# Mutating a nanobody against an Imm33 domain-containing protein

Target, a bacterial immunity protein Imm33 domain-containing protein: MAKKIFKLSADEIVSFVPGYGGCIASDRITVDGAPVGYMYRDAPFRPEDSGWCFLAGDEDEAYMADETKHEVYDVNTIANYDPDIVPFLDAEEGSHFARDEDGIFQPVEEDDEEEGDD

Starting nanobody (numbered sequentially, like the target): QVQLQESGGGLVQPGGSLRLSCAASGSISRILSMGWYRQTPGNQRELVATIRPAGITVYADSLKGRFTISRENAENTVYLQMNSLKPEDTAIYYCKYAGLLSPFSVAAYWGQGTQVTVSS

The two are predicted to dock like this:
């Protein structure tokens, strides 16, 4: 695995929103410096996990499937990369948000599609 | 449109093993999560296991390491290896795929379900 060079060093991370726990974020944010463009909250896998996943929104299918392009971070770390996520951190599990063309996060509804019958 | 097909269920004796497969066909976009849920009569579907980006796997606490979720990226297939099966594992098992189709369109797809029955 190649060593990553993060856009923000540890010295540049300040305490904005401590205590939300861990999250997953794409290298597009932490390595390439793109703003968060899509975020969603799944069920946490342990008490320390917030369930949040943060993406730039331009990751293609292969990028999304490559586990080396994502890492676990503290939510506070991602808030340092993009403070615009902060107002949404208390959203319920199952919430999805995407930036519109004006850069404003808007809710996105997940459409449940049930394919087949018993 | 995405279609999910589960396979690998059936009747098995306690202590046995089964491997469930869930294959996705159709236009698969950017996968946000894939996983397995199960349902017994009169109850809501409950989480069994999921895989998320970074390869993070989540399991229901009660499984005690008996189940393993895995994913084949090239074929958009997720597997559930179930070992040391117990009668309480009897349920209909559903796979779920959640994919980002466009910046403002996300879909959650569910399979039709496959019956797993653990009985002597």
């Amino acid at each position: 695995m190649a060593k990553k060079i993060f856009k923000l060093s540890a010295d540049e991370i300040v305490s904005f929103v401590p205590g939300y726990g861990g999250c997953i974020a794409s290298d597009r944010i932490t390595v390439d410096g793109a703003p968060v463009g899509y975020m969603y909250r799944d069920a946490p896998f342990r008490p320390e996990d917030s369930g949040w996943c943060f993406l730039a929104g331009d990751e293609d299918e292969a990028y999304m499937a490559d586990e080396t392009k994502h890492e676990v971070y503290d939510v506070n770390t991602i808030a340092n990369y993009d403070p615009d996520i902060v107002p949404f951190l208390d959203a319920e599990e199952g919430s999805h948000f995407a930036r519109d063309e004006d850069g404003i996060f808007q809710p996105v509804e997940e459409d449940d599609e049930e394919e087949g019958d018993d | 449109q995405v279609q999910l097909q589960e396979s690998g269920g059936g009747l098995v004796q306690p202590g046995g093993s089964l491997r469930l497969s869930c294959a996705a066909s159709g236009s698969i976009s950017r996968i946000l999560s894939m996983g397995w849920y199960r349902q017994t009569p009169g109850n809501q579907r409950e989480l069994v296991a999921t895989i998320r980006p970074a390869g993070i796997t989540v399991y229901a606490d009660s499984l005690k390491g008996r189940f393993t979720i895995s994913r084949e990226n090239a074929e958009n297939t997720v597997y559930l290896q179930m070992n040391s099966l117990k009668p309480e594992d009897t349920a209909i098992y559903y796979c779920k795929y959640a994919g980002l189709l466009s910046p403002f369109s996300v879909a959650a797809y569910w399979g039709q379900g496959t019956q797993v029955t653990v009985s002597s």

All structures here were computed rather than measured, and every statement about binding is a prediction drawn from a modelled interface.

## Ala108 to Asp

Changing CDR3's Ala108 to Asp lowered predicted affinity. Alanine had rested against the target's Glu110, forming backbone hydrogen bonds with Asp111 and Glu113. The mutant could not be placed reliably, but this acidic stretch may repel another carboxylate. The starting design remained the parent.

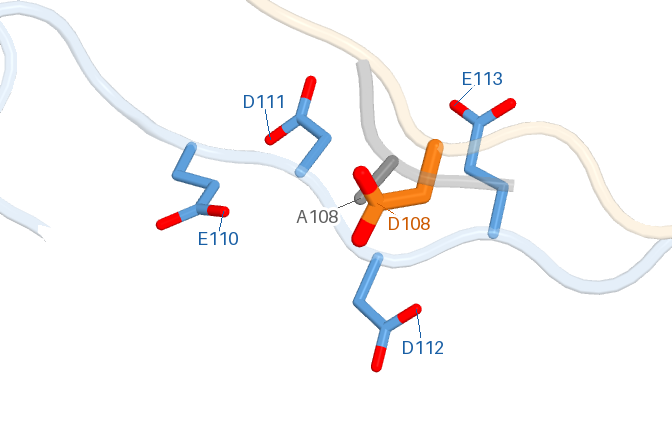
Ala108 to Asp near Glu110, Asp111 and Glu113, with the old side chain gray, the new one orange and target residues blue. In every panel, a dashed line is a polar contact in that particular model; the text goes by what most predictions agree on, which may be fewer bonds.

## Pro53 to Val

With Pro53 to Val in CDR2, predicted affinity rose. Proline had touched only the target's His70, whereas valine also reached Ile24, Cys53 and Met64, probably filling this largely hydrophobic patch better. The binder's Arg52 gained a salt bridge to target Asp42 and a hydrogen bond to Ala43's backbone, although binder Ile56 lost some packing. This mutant became the parent.

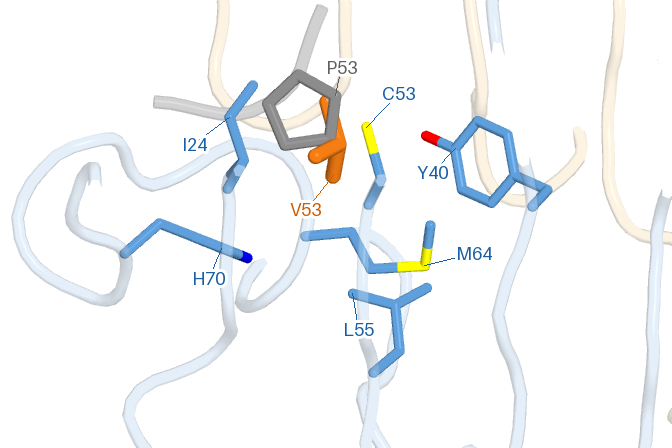
Pro53 to Val among the target's Ile24, Cys53, Met64 and His70.

## Val106 to Arg

Val106 to Arg, in CDR3, left predicted affinity about level. Arginine preserved the contacts with the target's His96, Glu110 and Asp111 and added Val108, but formed no salt bridge. The binder's Leu32 meanwhile lost contacts, perhaps offsetting any gain. Valine stayed.

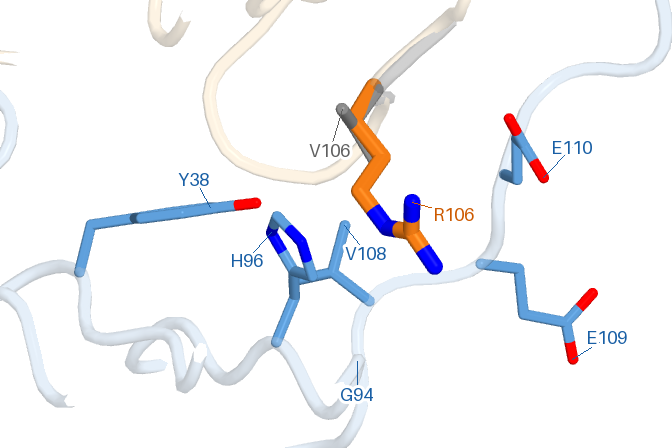
Val106 to Arg beside the target's His96, Val108 and Glu110.

## Arg30 to Leu

Predicted affinity fell sharply when CDR1's Arg30 became Leu. Arginine had hydrogen-bonded to the backbone of the target's Gly57 and Glu59 and lain against Asp60, Glu61 and Met64. No trustworthy pose emerged, but leucine lacks both the charge and the donors that seem to suit this acidic loop. The mutation was dropped.

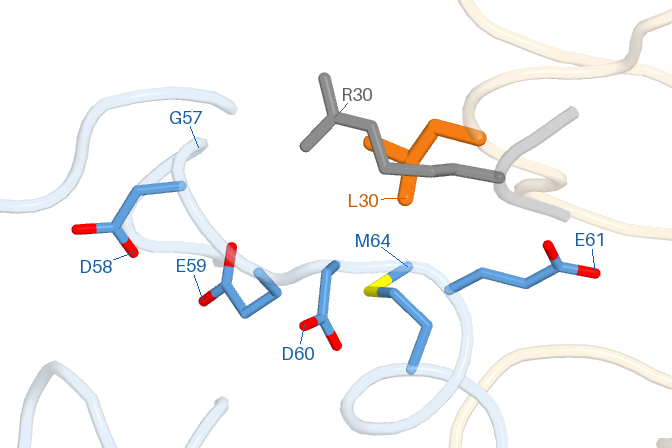
Arg30 to Leu by the target's Gly57, Glu59, Asp60 and Glu61.

## Arg30 to Lys

Arg30 to Lys made little difference to predicted affinity. Lysine gave up the target's Gly57 and Glu61 but kept the Glu59 hydrogen bond and the packing on Asp60 and Met64. A long, positive hydrogen-bond donor apparently sufficed. The parent kept arginine.

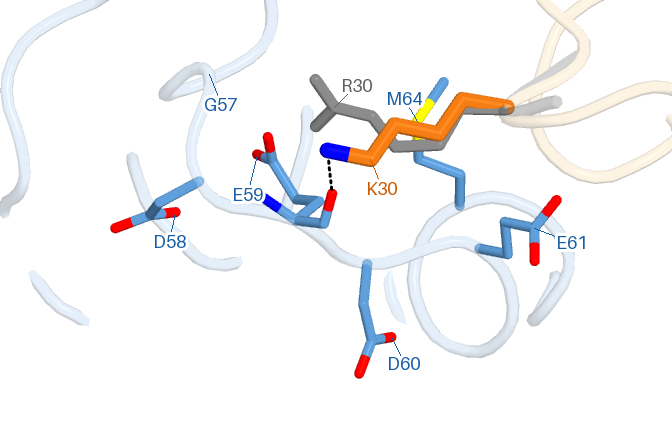
Arg30 to Lys near the target's Glu59, Asp60 and Met64.

## Ala108 to Arg

Mutating Ala108 to Arg brought predicted affinity down. Arginine made a salt bridge with the target's Glu110 and hydrogen bonds with Gly94 and His96, yet alanine's backbone bonds to Asp111 and Glu113 disappeared. That backbone pairing may matter more than complementary charge, and alanine was retained.

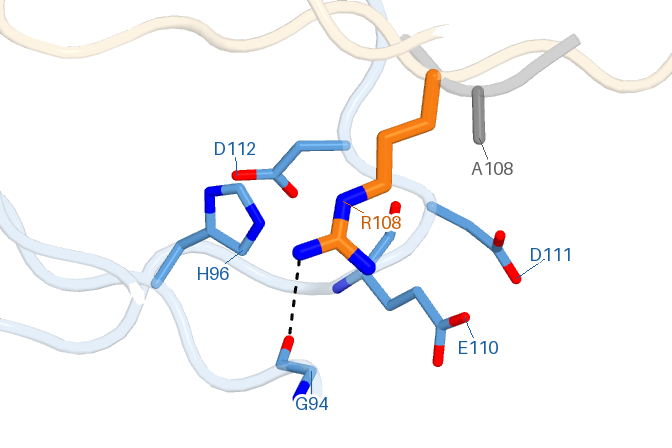
Ala108 to Arg with the target's Gly94, His96, Glu110 and Asp111.

## Ala54 to Gly

Ala54 to Gly, in CDR2, raised predicted affinity. Glycine lost alanine's packing on the target's Glu67 and His70 while keeping the backbone hydrogen bond to Met64. The binder's Val53 now reached target Leu55, and its Leu32 reached Met64, so removing the methyl may have let the loops settle closer. The mutation was carried forward.

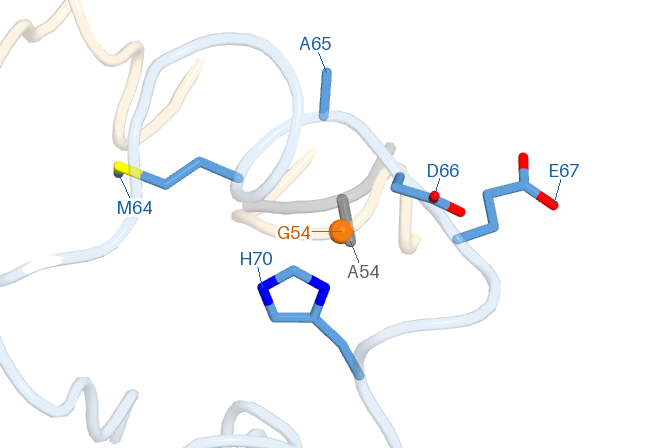
Ala54 to Gly next to the target's Met64, Glu67 and His70.

## Val53 to Lys

A large fall in predicted affinity followed Val53 to Lys. Valine had nestled among the target's Cys53, Leu55, Met64 and His70. The mutant's position was uncertain, but burying a long, charged side chain there would probably be costly. The parent stood.

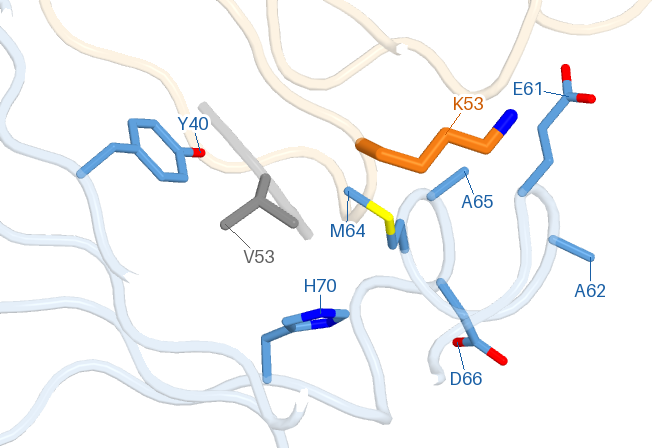
Val53 to Lys, laid onto the parent's pose, near the target's Tyr40, Met64 and His70.

## Phe104 to Ser

Predicted affinity held roughly steady with Phe104 to Ser in CDR3. The ring had covered the target's Ala98, Arg99 and Asp100, while serine only grazed Ala98 and Val108. That packing evidently contributed little, though phenylalanine stayed in the parent.

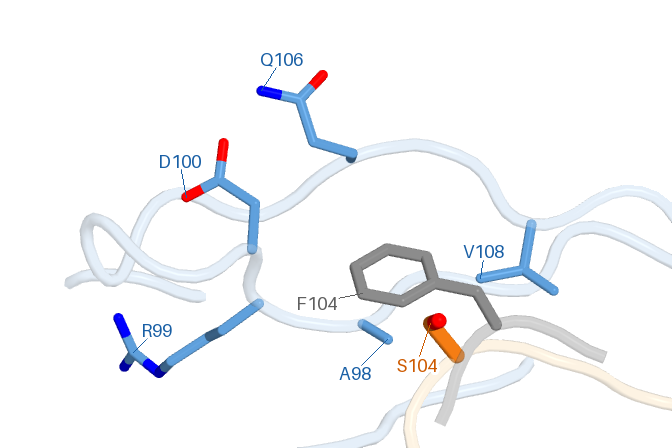
Phe104 to Ser opposite the target's Ala98, Arg99, Asp100 and Val108.

## Arg52 to Val

Replacing CDR2's Arg52 with Val sent predicted affinity steeply down. Arginine had bridged the target's Asp42 and Asp49, hydrogen-bonded to Ala43's backbone and packed on Ile24 and Cys53. The mutant gave no dependable pose, and short, uncharged valine presumably could not replace this network. It was discarded.

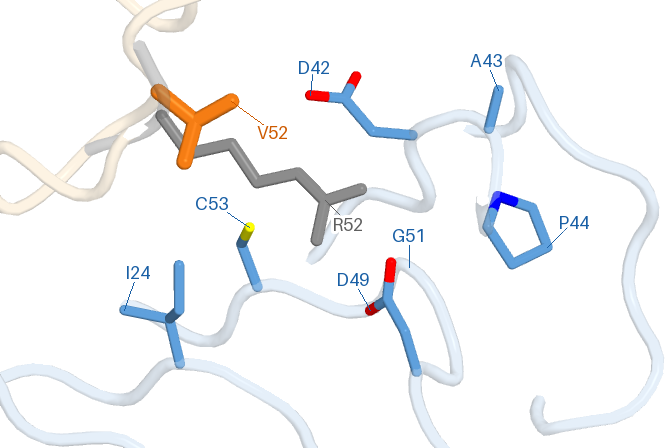
Arg52 to Val, overlaid on the parent's pose, with the target's Asp42, Ala43 and Asp49.

## Arg52 to Tyr

For Arg52 to Tyr, predicted affinity also fell heavily, again without a convincing pose. Tyrosine offers bulk and a hydroxyl but cannot form salt bridges with the target's two aspartates. Together with valine, this suggested a need for arginine's charge and reach. Arginine remained.

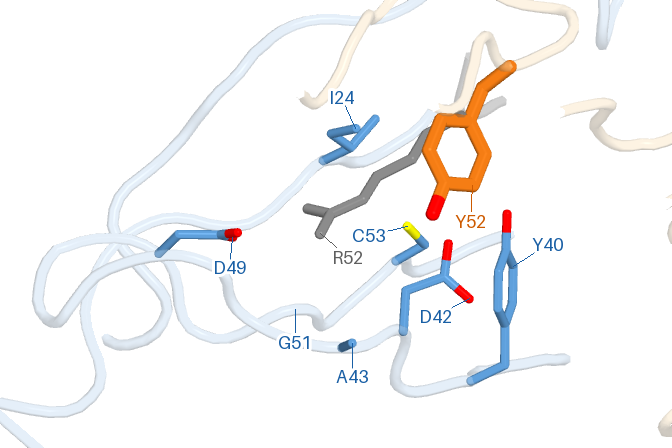
Arg52 to Tyr, set on the parent's pose, near the target's Ile24, Asp42 and Asp49.

## Leu32 to Phe

Leu32 to Phe, in CDR1, cut predicted affinity substantially. Phenylalanine kept leucine's packing on the target's Tyr38, Tyr40 and Met64 and its backbone bond to Tyr40, and added His96. The binder's Val53, Ala60 and Phe104 each lost a contact, hinting that the ring disturbed the fit, but the contacts hardly explain so large a fall. Leucine was kept.

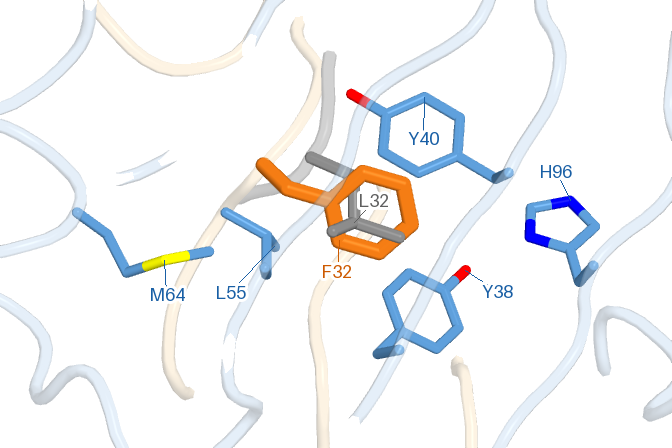
Leu32 to Phe against the target's Tyr38, Tyr40, Met64 and His96.

## Val58 to Ala

Predicted affinity climbed when CDR2's Val58 was trimmed to Ala. Both residues packed on the target's Phe45. The binder's Thr50 gained a hydrogen bond to target Asp42, while its Leu32 lost touch with Met64. The smaller side chain may have allowed a closer approach around Phe45. This became the new parent.

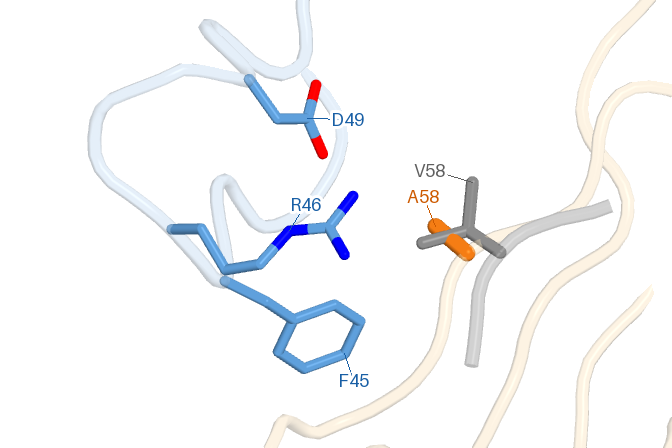
Val58 to Ala beside the target's Phe45, Arg46 and Asp49.

## Ala108 to Asp in the current parent

In this background, Ala108 to Asp again reduced predicted affinity. Aspartate sat close to the target's like-charged Glu110 and Glu113, alanine's backbone bonds were gone, and the binder's Lys96 lost its salt bridge to Glu110. Repulsion probably disrupted the pairing that arginine had also lost. Alanine stayed.

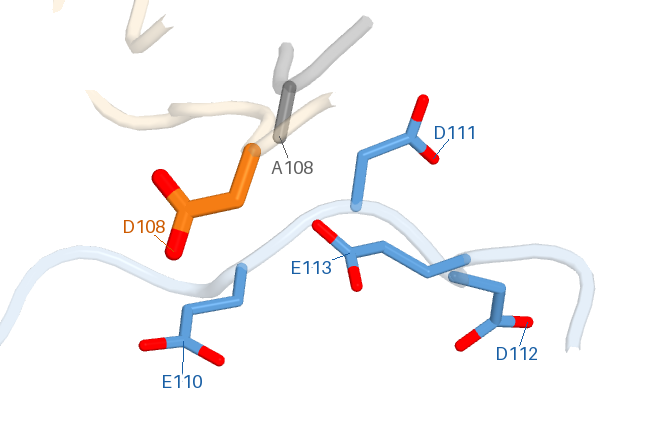
Ala108 to Asp alongside the target's Glu110, Asp111 and Glu113.

## Arg30 to Asp

Arg30 to Asp produced a steep drop in predicted affinity. The hydrogen bonds to the target's Gly57 and Glu59 vanished, as did packing on Glu61, leaving only Met64. As with leucine, and unlike lysine, the missing positive donor was the likely cause. The parent was unchanged.

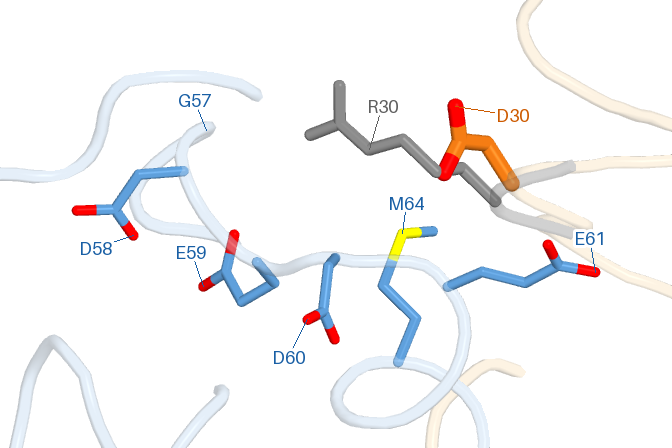
Arg30 to Asp facing the target's Gly57, Glu59, Glu61 and Met64.

## Leu100 to Met

After Leu100 to Met in CDR3, predicted affinity was essentially unchanged. Either side chain packed on the target's Tyr38, suggesting some latitude among similar hydrophobic residues. The binder's Arg30 traded its Gly57 hydrogen bond for contact with Asp60. The mutation was not adopted.

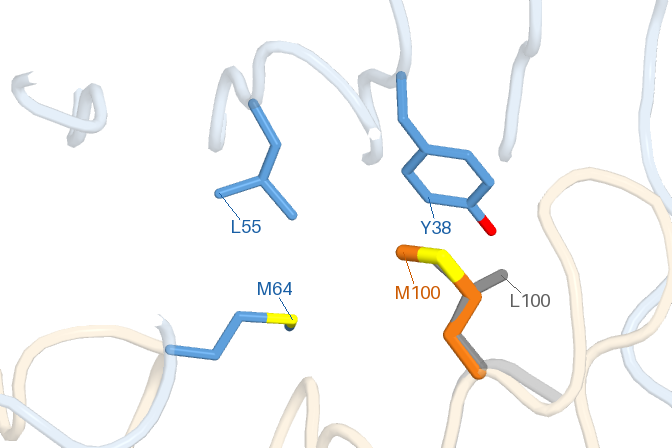
Leu100 to Met near the target's Tyr38, Leu55 and Met64.

## What this target wants from a binder

The best design combined Pro53 to Val, Ala54 to Gly and Val58 to Ala, all in CDR2. Its interface was modelled confidently, and its predicted affinity was far above that of the starting nanobody.

Final sequence: QVQLQESGGGLVQPGGSLRLSCAASGSISRILSMGWYRQTPGNQRELVATIRVGGITAYADSLKGRFTISRENAENTVYLQMNSLKPEDTAIYYCKYAGLLSPFSVAAYWGQGTQVTVSS

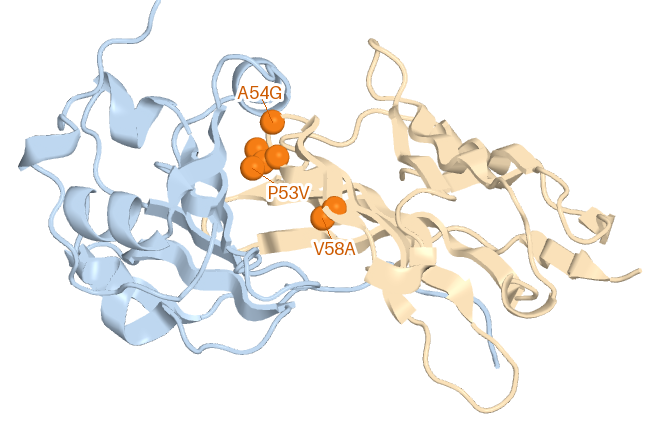
The final complex, with the target pale blue, the binder pale orange and the side chains that differ from the start as orange spheres.

The predictions favor two positive anchors on the binder: Arg52 between the target's Asp42 and Asp49, and Arg or Lys at position 30 against the backbone around target Glu59. They also favor compact residues: Val53 in the patch formed by the target's Cys53, Leu55 and Met64, Gly54 against Met64's backbone, and Ala58 on target Phe45. Binder position 32 preferred leucine beside the target's Tyr38 and Tyr40, and position 108 preferred alanine, with its backbone paired to the target's acidic tail. Binder positions 100, 104 and 106 each tolerated the one substitution tried.

The predictions argue against removing either positive anchor, putting lysine at binder position 53, enlarging Leu32 to phenylalanine, or placing either charge at position 108, even though the target is strongly acidic there.